# Fitting a Minibinder to a Mixed Polar and Nonpolar Surface on a DNA Repair Protein

A surface that mixes nonpolar rings with acidic and basic side chains poses a problem of competing demands. A partner must fit closely enough to displace water, while compensating the polar groups that lose it. The site considered here, formed by helical and loop residues, belongs to the methylated-DNA--protein-cysteine methyltransferase of Candidatus Peregrinibacteria.

Target sequence: MITEVSTTRFETSLGWLSIRGTPRGILSVTFGVEEAAPQEQVFPFLEQCMHELEEYFSGNRRAFSVPLVMRGSDFQQRVWDALLEIPFGQTVTYGQLAKEVGHPGAARAVGTAVGDNPLAIIVPCHRVLPASGGIGEYASGSDRKEWLLRHEGVISRSAPV

Starting design, a helical minibinder of 70 residues: SEREERRRRILEELFPAFGVAVVRAEENGVSMDEFYRLYYEIRRLAKEGRFEAAERLLREFRRLVRKLGQ

Predicted starting complex, target first:
């Protein structure tokens, strides 16, 4: 079966997202400028993805329904599947996630897989926090992670200093 | 606006119907060509504000999806 890949861009308050998809679903969502030209006609799932992301950023969507095509090792896919189970507005620690995927004590390996997440926002790696406190690392920068956590009500938007 | 809300409702019905079409067409070895054509026509009509025409084609799209594999 031929699987064509197409790319589109979606502007957000956190900068541009590059979205890659096939006729069967979304392959990746990444922050940053994509070299691909803007598209005149967008695969329907790419259009759905942009629509759902617009609703998410507007505060009108908490869960995504667009089909995903996740490609990775068995371990990566188990970590990413576990990320998908973390609801909007909730978080887990890396240690908790390691337990959920059957590798207690492997928080570092889990952290690497979390950082390798191909589908920013939709696969919610921003919902994983270090047990030590703070918001931790994020592949696209800690400012974006903080924004997403505030957006989801994990961190107060108007917290006093 | 009322216009944006009607457009949104059309998309919210079209997106899942398209997803079902993809699955059923694959299961039955049926080409997606007609479903793509209808998808883009519905989107164009909705963008132009021709909502009654878009809704009529959306009903036809959904009817064709239901007939897949029958």
């Amino acid at each position: 079966m031929i699987t064509e890949v197409s790319t589109t861009r979606f502007e957000t308050s956190l900068g541009w997202l590059s979205i890659r998809g096939t006729p069967r679903g979304i392959l990746s969502v990444t922050f940053g400028v994509e070299e691909a030209a803007p598209q005149e006609q967008v695969f329907p799932f790419l259009e759905q993805c942009m629509h759902e992301l617009e609703e998410y950023f507007s505060g009108n969507r908490r869960a995504f329904s667009v089909p995903l095509v996740m490609r990775g090792s068995d371990f990566q896919q188990r970590v990413w599947d576990a990320l998908l189970e973390i609801p909007f507005g909730q978080t887990v620690t890396y240690g908790q996630l390691a337990k959920e995927v059957g590798h207690p004590g492997a928080a570092r390996a889990v952290g690497t897989a979390v950082g390798d997440n191909p589908l920013a926002i939709i696969v919610p790696c921003h919902r994983v926090l270090p047990a030590s406190g703070g918001i931790g690392e994020y592949a696209s920068g800690s400012d974006r992670k903080e924004w997403l956590l505030r957006h989801e009500g994990v961190i107060s938007r108007s917290a006093p200093v | 606006s009322e216009r944006e809300e009607r457009r949104r409702r059309i998309l919210e019905e079209l997106f899942p119907a398209f997803g079902v079409a993809v699955v059923r067409a694959e299961e039955n070895g049926v080409s997606m060509d007609e479903f793509y054509r209808l998808y883009y026509e519905i989107r164009r009509l909705a963008k132009e504000g021709r909502f009654e025409a878009a809704e009529r084609l959306l009903r036809e799209f959904r009817r064709l999806v239901r007939k897949l594999g029958q």

All structures and outcomes described here are computed predictions, not experimental measurements. Each trial modifies the best design so far, called the baseline, and is compared with it.

## Trial 1: Glu5Ala and Tyr39Phe

Should the binder carry Glu5Ala and Tyr39Phe, its affinity is predicted to fall. Position 5, in helix 1, has no stable target contact in either form. In helix 2, Tyr39 lies against target Pro44 and Glu47 and hydrogen-bonds to the latter, whereas phenylalanine here keeps only the proline contact. The paired edits leave the cause unresolved, and neither is kept.

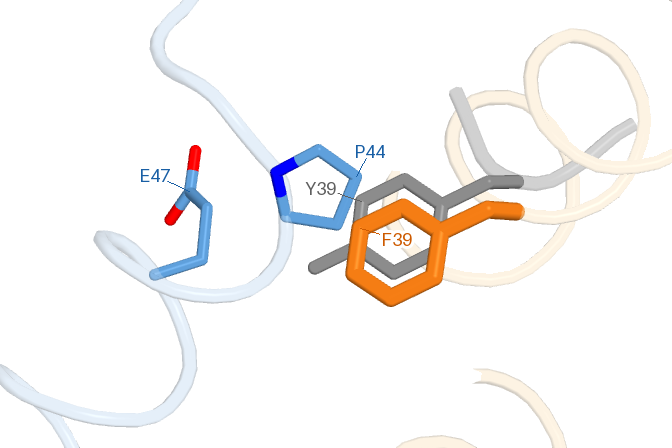
Tyr39Phe beside target Pro44 and Glu47, with the old side chain in gray, the new one in orange and target residues in blue. Each close-up shows one of several predicted models, with close polar atoms joined by dashes; the text counts only contacts that most of the models share.

## Trial 2: Glu26Leu

Here is what Glu26Leu does to this binder: it sharply lowers predicted affinity. Glu26, in helix 1, rests against target Arg24 and forms a salt bridge with it. The leucine variant cannot be placed reliably on the target, plausibly because a hydrocarbon offers the arginine no countercharge. The baseline stands.

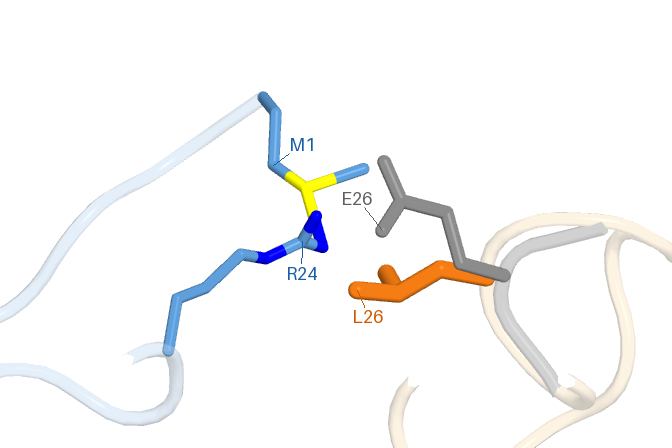
Glu26Leu laid onto the earlier design's pose, with target Met1 and Arg24.

## Trial 3: Arg8Ser and Glu12Asn

When Arg8Ser and Glu12Asn are introduced into the baseline, predicted binding improves. In helix 1, Arg8 only grazes target His51 and Glu55, while Glu12 holds a negative charge near that same glutamate. Afterward, Ser8 hydrogen-bonds to target Glu55, and Asn12 to target His51, Glu55 and Arg61. Binder Leu11 also settles against the histidine.

A neutral amide can both donate and accept hydrogen bonds, so it probably replaces repulsion with favorable pairing, although the serine may contribute too. Both edits are carried forward.

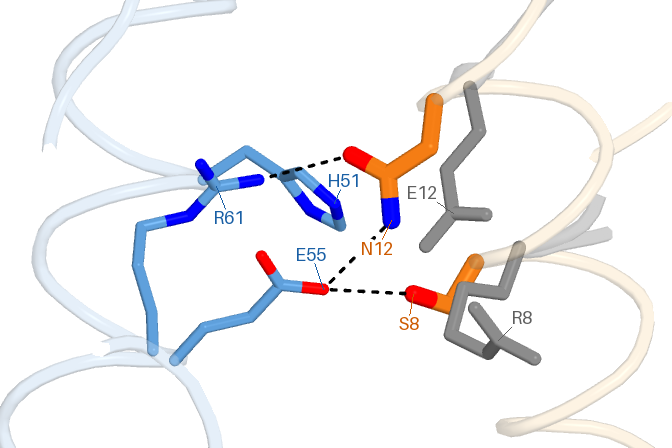
Glu12Asn and Arg8Ser with target His51, Glu55 and Arg61.

## Trial 4: Tyr39Ile

Here Tyr39Ile greatly lowers computed binding. The tyrosine spans target Pro44 and Glu47, hydrogen-bonding to the glutamate, but with isoleucine no dependable binding arrangement emerges. A shorter side chain that branches near the backbone probably cannot cover the surface that a flat ring does. The edit is dropped.

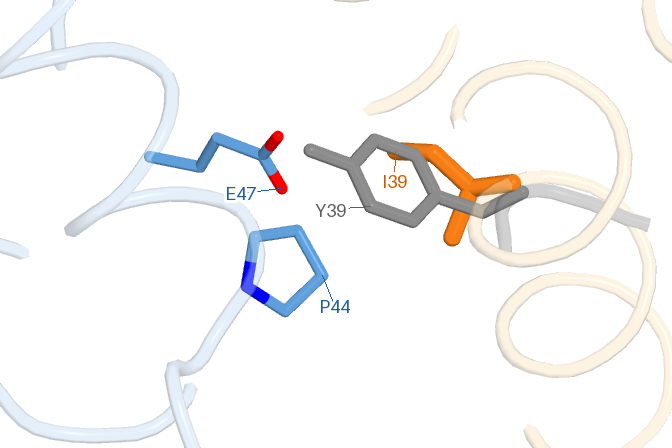
Tyr39Ile with target Pro44 and Glu47.

## Trial 5: Leu11Thr and Tyr40Asn

With Leu11Thr and Tyr40Asn, modelled engagement with the target fades markedly. Threonine preserves the contact of binder position 11 with target His51. In helix 2, however, Asn40 makes no lasting contact where Tyr40 lies against target Gln41 and Pro44. Binder Ser8 and Asn12 also lose their hydrogen bonds to target Glu55. Loss of the ring's reach is a reasonable explanation, though it is not isolated. Neither edit is retained.

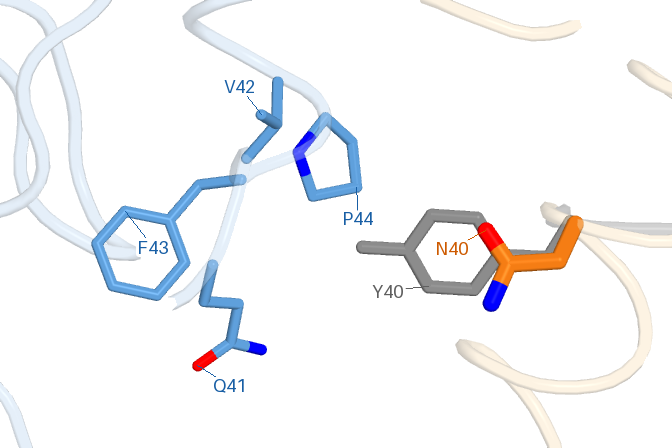
Tyr40Asn with target Gln41, Val42, Phe43 and Pro44.

## Trial 6: Glu26Asp and Tyr39Phe

The variant with Glu26Asp and Tyr39Phe looks, in prediction, like a better binder than the baseline. Asp26 preserves both the packing and the salt bridge with target Arg24. Phe39 gives up the hydrogen bond to target Glu47 but this time stays against both that residue and Pro44.

The hydroxyl thus appears dispensable in this setting, and the shorter acid may lose less flexibility on pairing. Since Tyr39Phe also features in the unfavorable first trial, its own effect remains uncertain. Both edits enter the baseline.

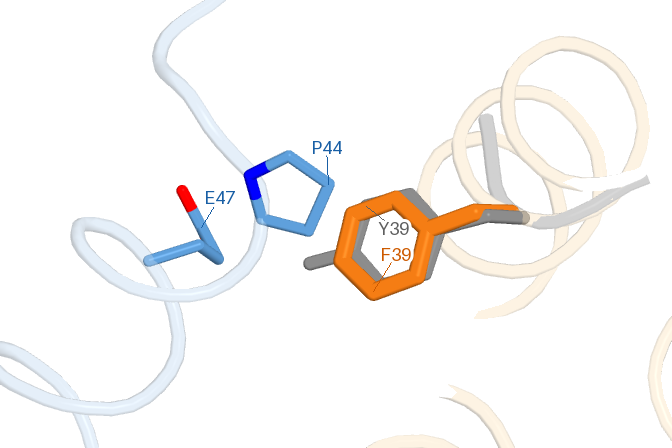
Tyr39Phe with target Pro44 and Glu47.

## Trial 7: Phe15Gln and Gly19Phe

Should the binder carry Phe15Gln and Gly19Phe, its affinity is expected to fall steeply. In helix 1, Phe15 lies across target Glu47, Gln48 and His51, and Gly19 just brushes target Phe45. The variant has no well-defined placement. Glutamine removes a broad nonpolar face, while a ring in place of glycine may crowd the interface, and either could be responsible. Both edits are discarded.

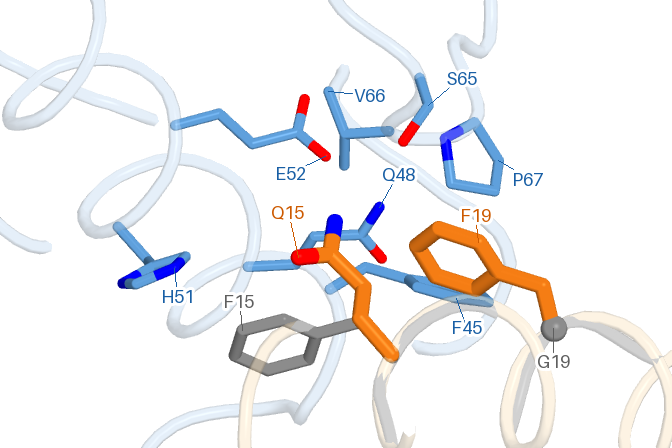
Phe15Gln and Gly19Phe laid onto the earlier design's pose, with target residues including Phe45, Gln48, His51 and Pro67.

## Trial 8: Leu11Lys and Phe18Leu

The effect of Leu11Lys and Phe18Leu is a large drop in predicted affinity. In the baseline's first helix, Leu11 touches target His51 and Phe18 covers target Pro44 and Phe45. How the variant would sit is uncertain. A charge at a packing position may be costly, as may leucine's smaller surface against the target's rings. The baseline is unchanged.

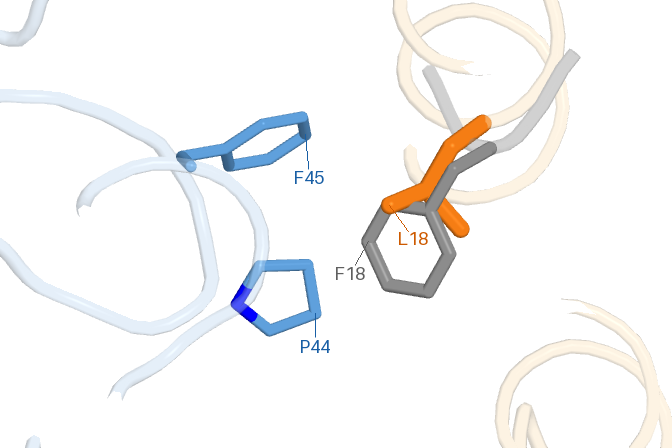
Phe18Leu with target Pro44 and Phe45.

## Trial 9: Arg44Asp

When Arg44Asp is introduced into the baseline, modelled binding improves. Neither residue at this helix 2 position makes a persistent target contact, so direct contacts do not explain the gain. The charge reversal might act through longer-range electrostatics or neighboring binder side chains. The edit is carried forward.

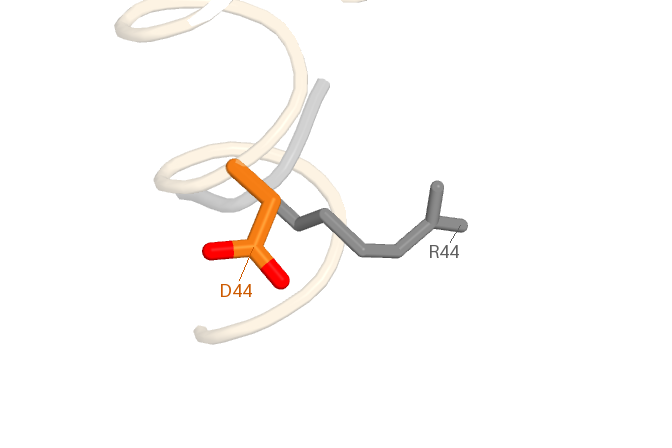
Arg44Asp, with no target residue close enough to be drawn.

## Trial 10: Gly19Val and Tyr40Ser

Here Gly19Val and Tyr40Ser lower predicted binding severely. Binder Tyr40 lies along target Gln41 and Pro44 and hydrogen-bonds to the backbone of target Val42, a reach that serine probably cannot match. Valine adds branched bulk where glycine scarcely meets target Phe45. No trustworthy complex emerges to separate these effects, and neither edit is kept.

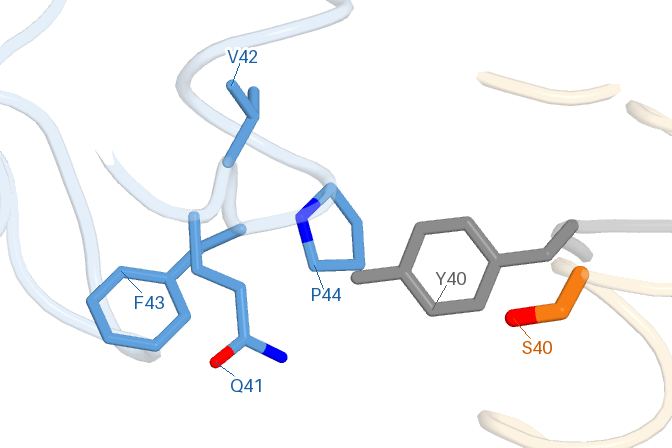
Tyr40Ser with target Gln41, Val42, Phe43 and Pro44.

## Trial 11: Arg3Glu

The Arg3Glu variant's engagement with the target is predicted to remain steady. Position 3, near the start of helix 1, has no settled target contact with either charge, consistent with a site outside the interface. The baseline keeps its arginine.

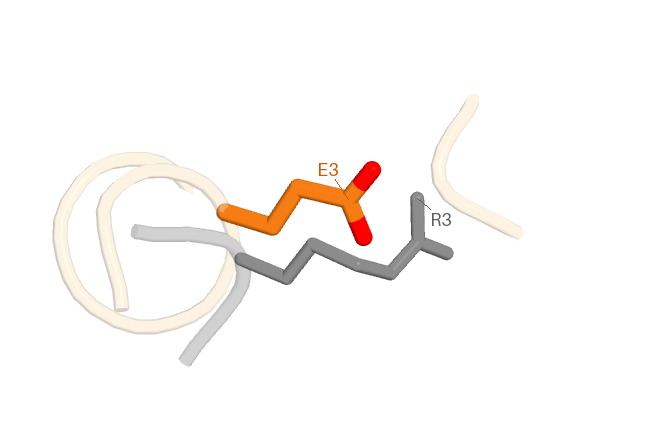
Arg3Glu, with no target residue near enough to appear.

## Trial 12: Arg7Tyr and Arg43Glu

The variant with Arg7Tyr and Arg43Glu is modelled as a far worse binder than the baseline. In helix 1, position 7 loses only a glancing contact with target Glu54. In helix 2, the salt bridge from Arg43 to target Glu47 gives way to a close approach of negative charges. That repulsion is the likelier cause, though it is not tested alone. Both edits are dropped.

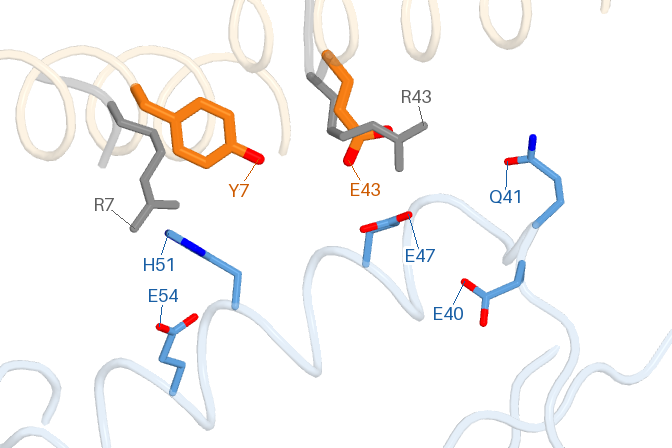
Arg43Glu and Arg7Tyr with target residues including Glu40, Glu47 and Glu54.

## Trial 13: Gly19Ser and Lys67Glu

Should the binder carry Gly19Ser and Lys67Glu, its affinity is expected to hold steady. Ser19 rests against target Phe45, which glycine hardly reaches, while position 67 in helix 3 has no stable target contact before or after. The edits may each be neutral or may offset one another. Neither is adopted.

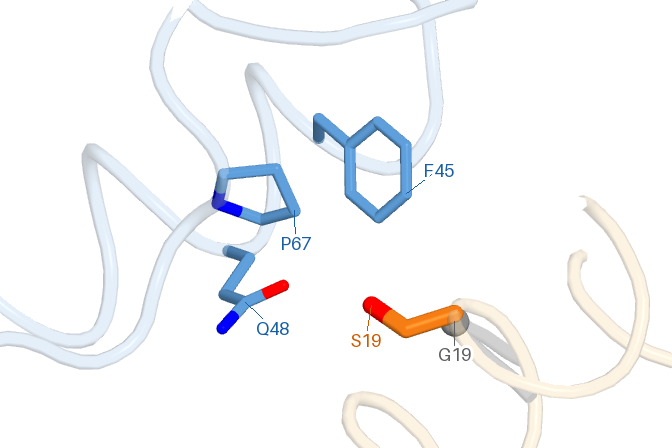
Gly19Ser with target Phe45, Gln48 and Pro67.

## Trial 14: Gly19Ser

Here is what Gly19Ser does alone: it leaves computed affinity about the same. Serine again meets target Phe45, so a small side chain fits, but the added contact brings no evident benefit. Modest packing may be balanced by the cost of partly burying a hydroxyl. Glycine stays in the baseline.

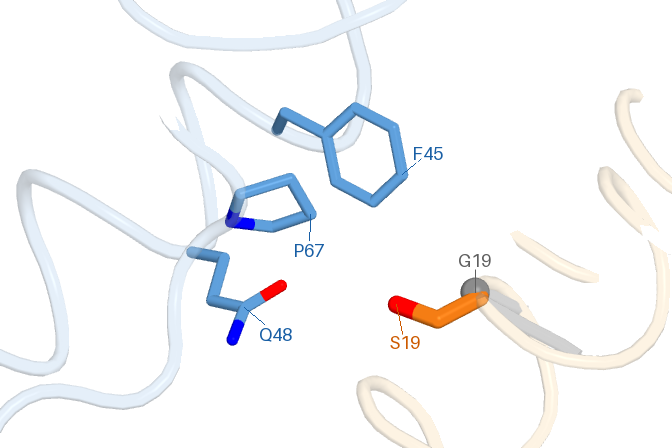
Gly19Ser beside target Phe45, Gln48 and Pro67.

## Trial 15: Pro16Ala

When Pro16Ala is introduced into the baseline, predicted binding improves. Neither residue contacts the target consistently, but binder Ser8 gains a hydrogen bond to target His51. Proline lacks the backbone amide hydrogen used in helical bonding, so alanine may make helix 1 more regular and align its binding face better. The edit is carried forward.

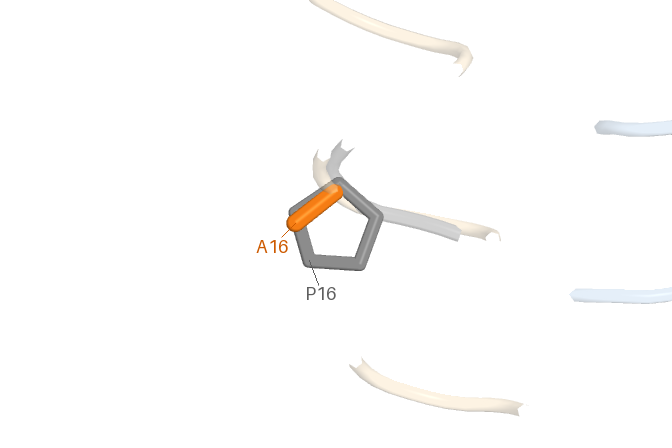
Pro16Ala, with no target residue close enough to be shown.

## Trial 16: Asn12Glu and Gly29Asn

Here Asn12Glu and Gly29Asn lower modelled binding. Binder position 12 trades its hydrogen bonds with target His51, Glu55 and Arg61 for a salt bridge to the arginine, bringing a negative charge back beside Glu55. Binder Ser8 also loses its bond to target His51. Position 29, in a binder loop, makes no steady target contact either way, so suspicion falls on the new glutamate. The baseline stands.

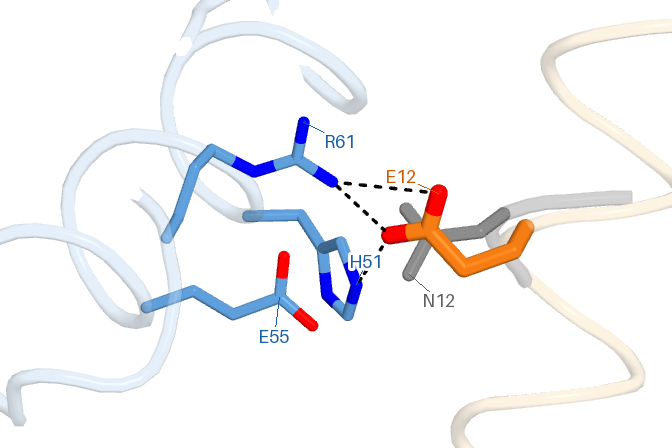
Asn12Glu with target His51, Glu55 and Arg61.

## Trial 17: Asn12Glu

With Asn12Glu alone, predicted engagement with the target fades. Glu12 again pairs with target Arg61, but sits near target Glu52 and Glu55. The asparagine's hydrogen bonds disappear, as does the bond from binder Ser8 to target His51, although binder Arg43 gains packing against target Glu47. A salt bridge apparently cannot repay lost hydrogen bonds and repulsion from neighboring acids. Asparagine is retained.

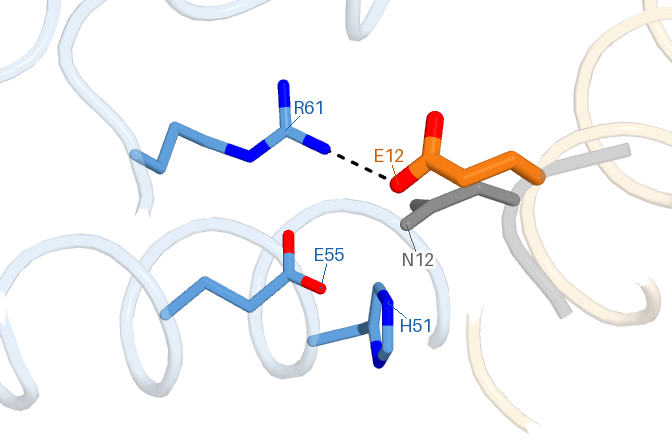
Asn12Glu beside target His51, Glu55 and Arg61.

## Trial 18: Phe18Tyr and Phe39Leu

The variant with Phe18Tyr and Phe39Leu looks, in prediction, like a worse binder than the baseline. Tyr18 preserves the contacts with target Pro44 and Phe45, while Leu39 keeps target Pro44 but loses Glu47. Binder Arg43 gains packing against that glutamate, but binder Lys47 loses its salt bridge to it, and binder Ser8 its hydrogen bond to target His51. Reduced coverage at position 39 may be responsible, though the new hydroxyl at 18 cannot be excluded. Neither edit is kept.

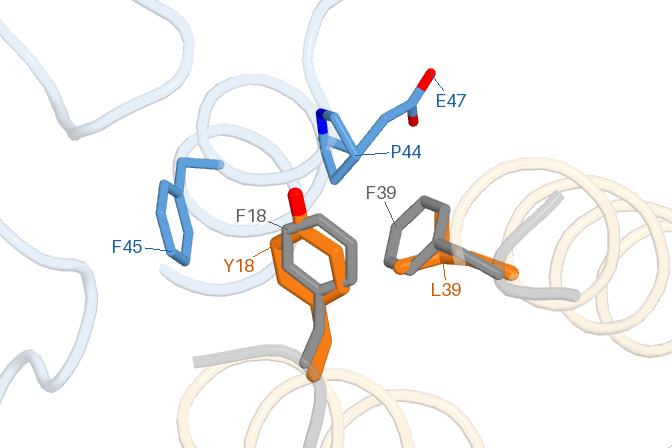
Phe18Tyr and Phe39Leu with target Pro44, Phe45 and Glu47.

## The resulting design

The best design overall is the baseline established in trial 15, which carries Arg8Ser, Glu12Asn, Pro16Ala, Glu26Asp, Tyr39Phe and Arg44Asp. It is predicted to bind far better than the starting design, and its interface is modelled with confidence.

Final sequence: SEREERRSRILNELFAAFGVAVVRADENGVSMDEFYRLFYEIRDLAKEGRFEAAERLLREFRRLVRKLGQ

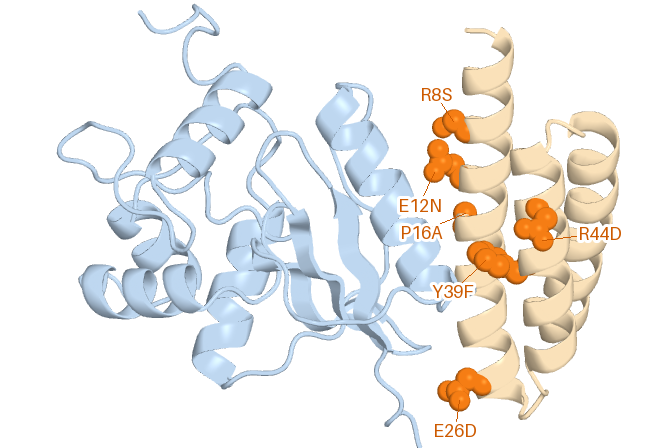
The whole final complex, with the target in pale blue, the binder in pale orange and side chains that differ from the start as orange spheres.

## What this target wants from a binder

The predictions favor a largely aromatic core. From the binder's first helix, Phe15 covers target Glu47, Gln48 and His51, Phe18 covers target Pro44 and Phe45, and Leu11 and Val22 add nonpolar contact with target His51 and Phe45, respectively. From the second helix, Tyr36, Phe39 and Tyr40 gather around target Pro44, with Tyr40 also bonding to the backbone of target Val42. Every variant that removes a ring at binder position 15, 18, 39 or 40 fares worse, though only at 39 is that loss tested alone.

Around this core, the predictions favor matched polar groups: an acid at binder position 26 for target Arg24, bases at binder positions 43 and 47 for target Glu47, and the neutral hydrogen-bonding pair Ser8 and Asn12 for the patch of target His51, Glu55 and Arg61. Away from direct contact, they prefer alanine to proline at binder position 16 and aspartate to arginine at 44.

They argue against glutamate at binder position 12 and leucine at 26. On the weaker evidence of paired edits, they also disfavor an acid at 43 and bulk at 19, where glycine or serine is accommodated.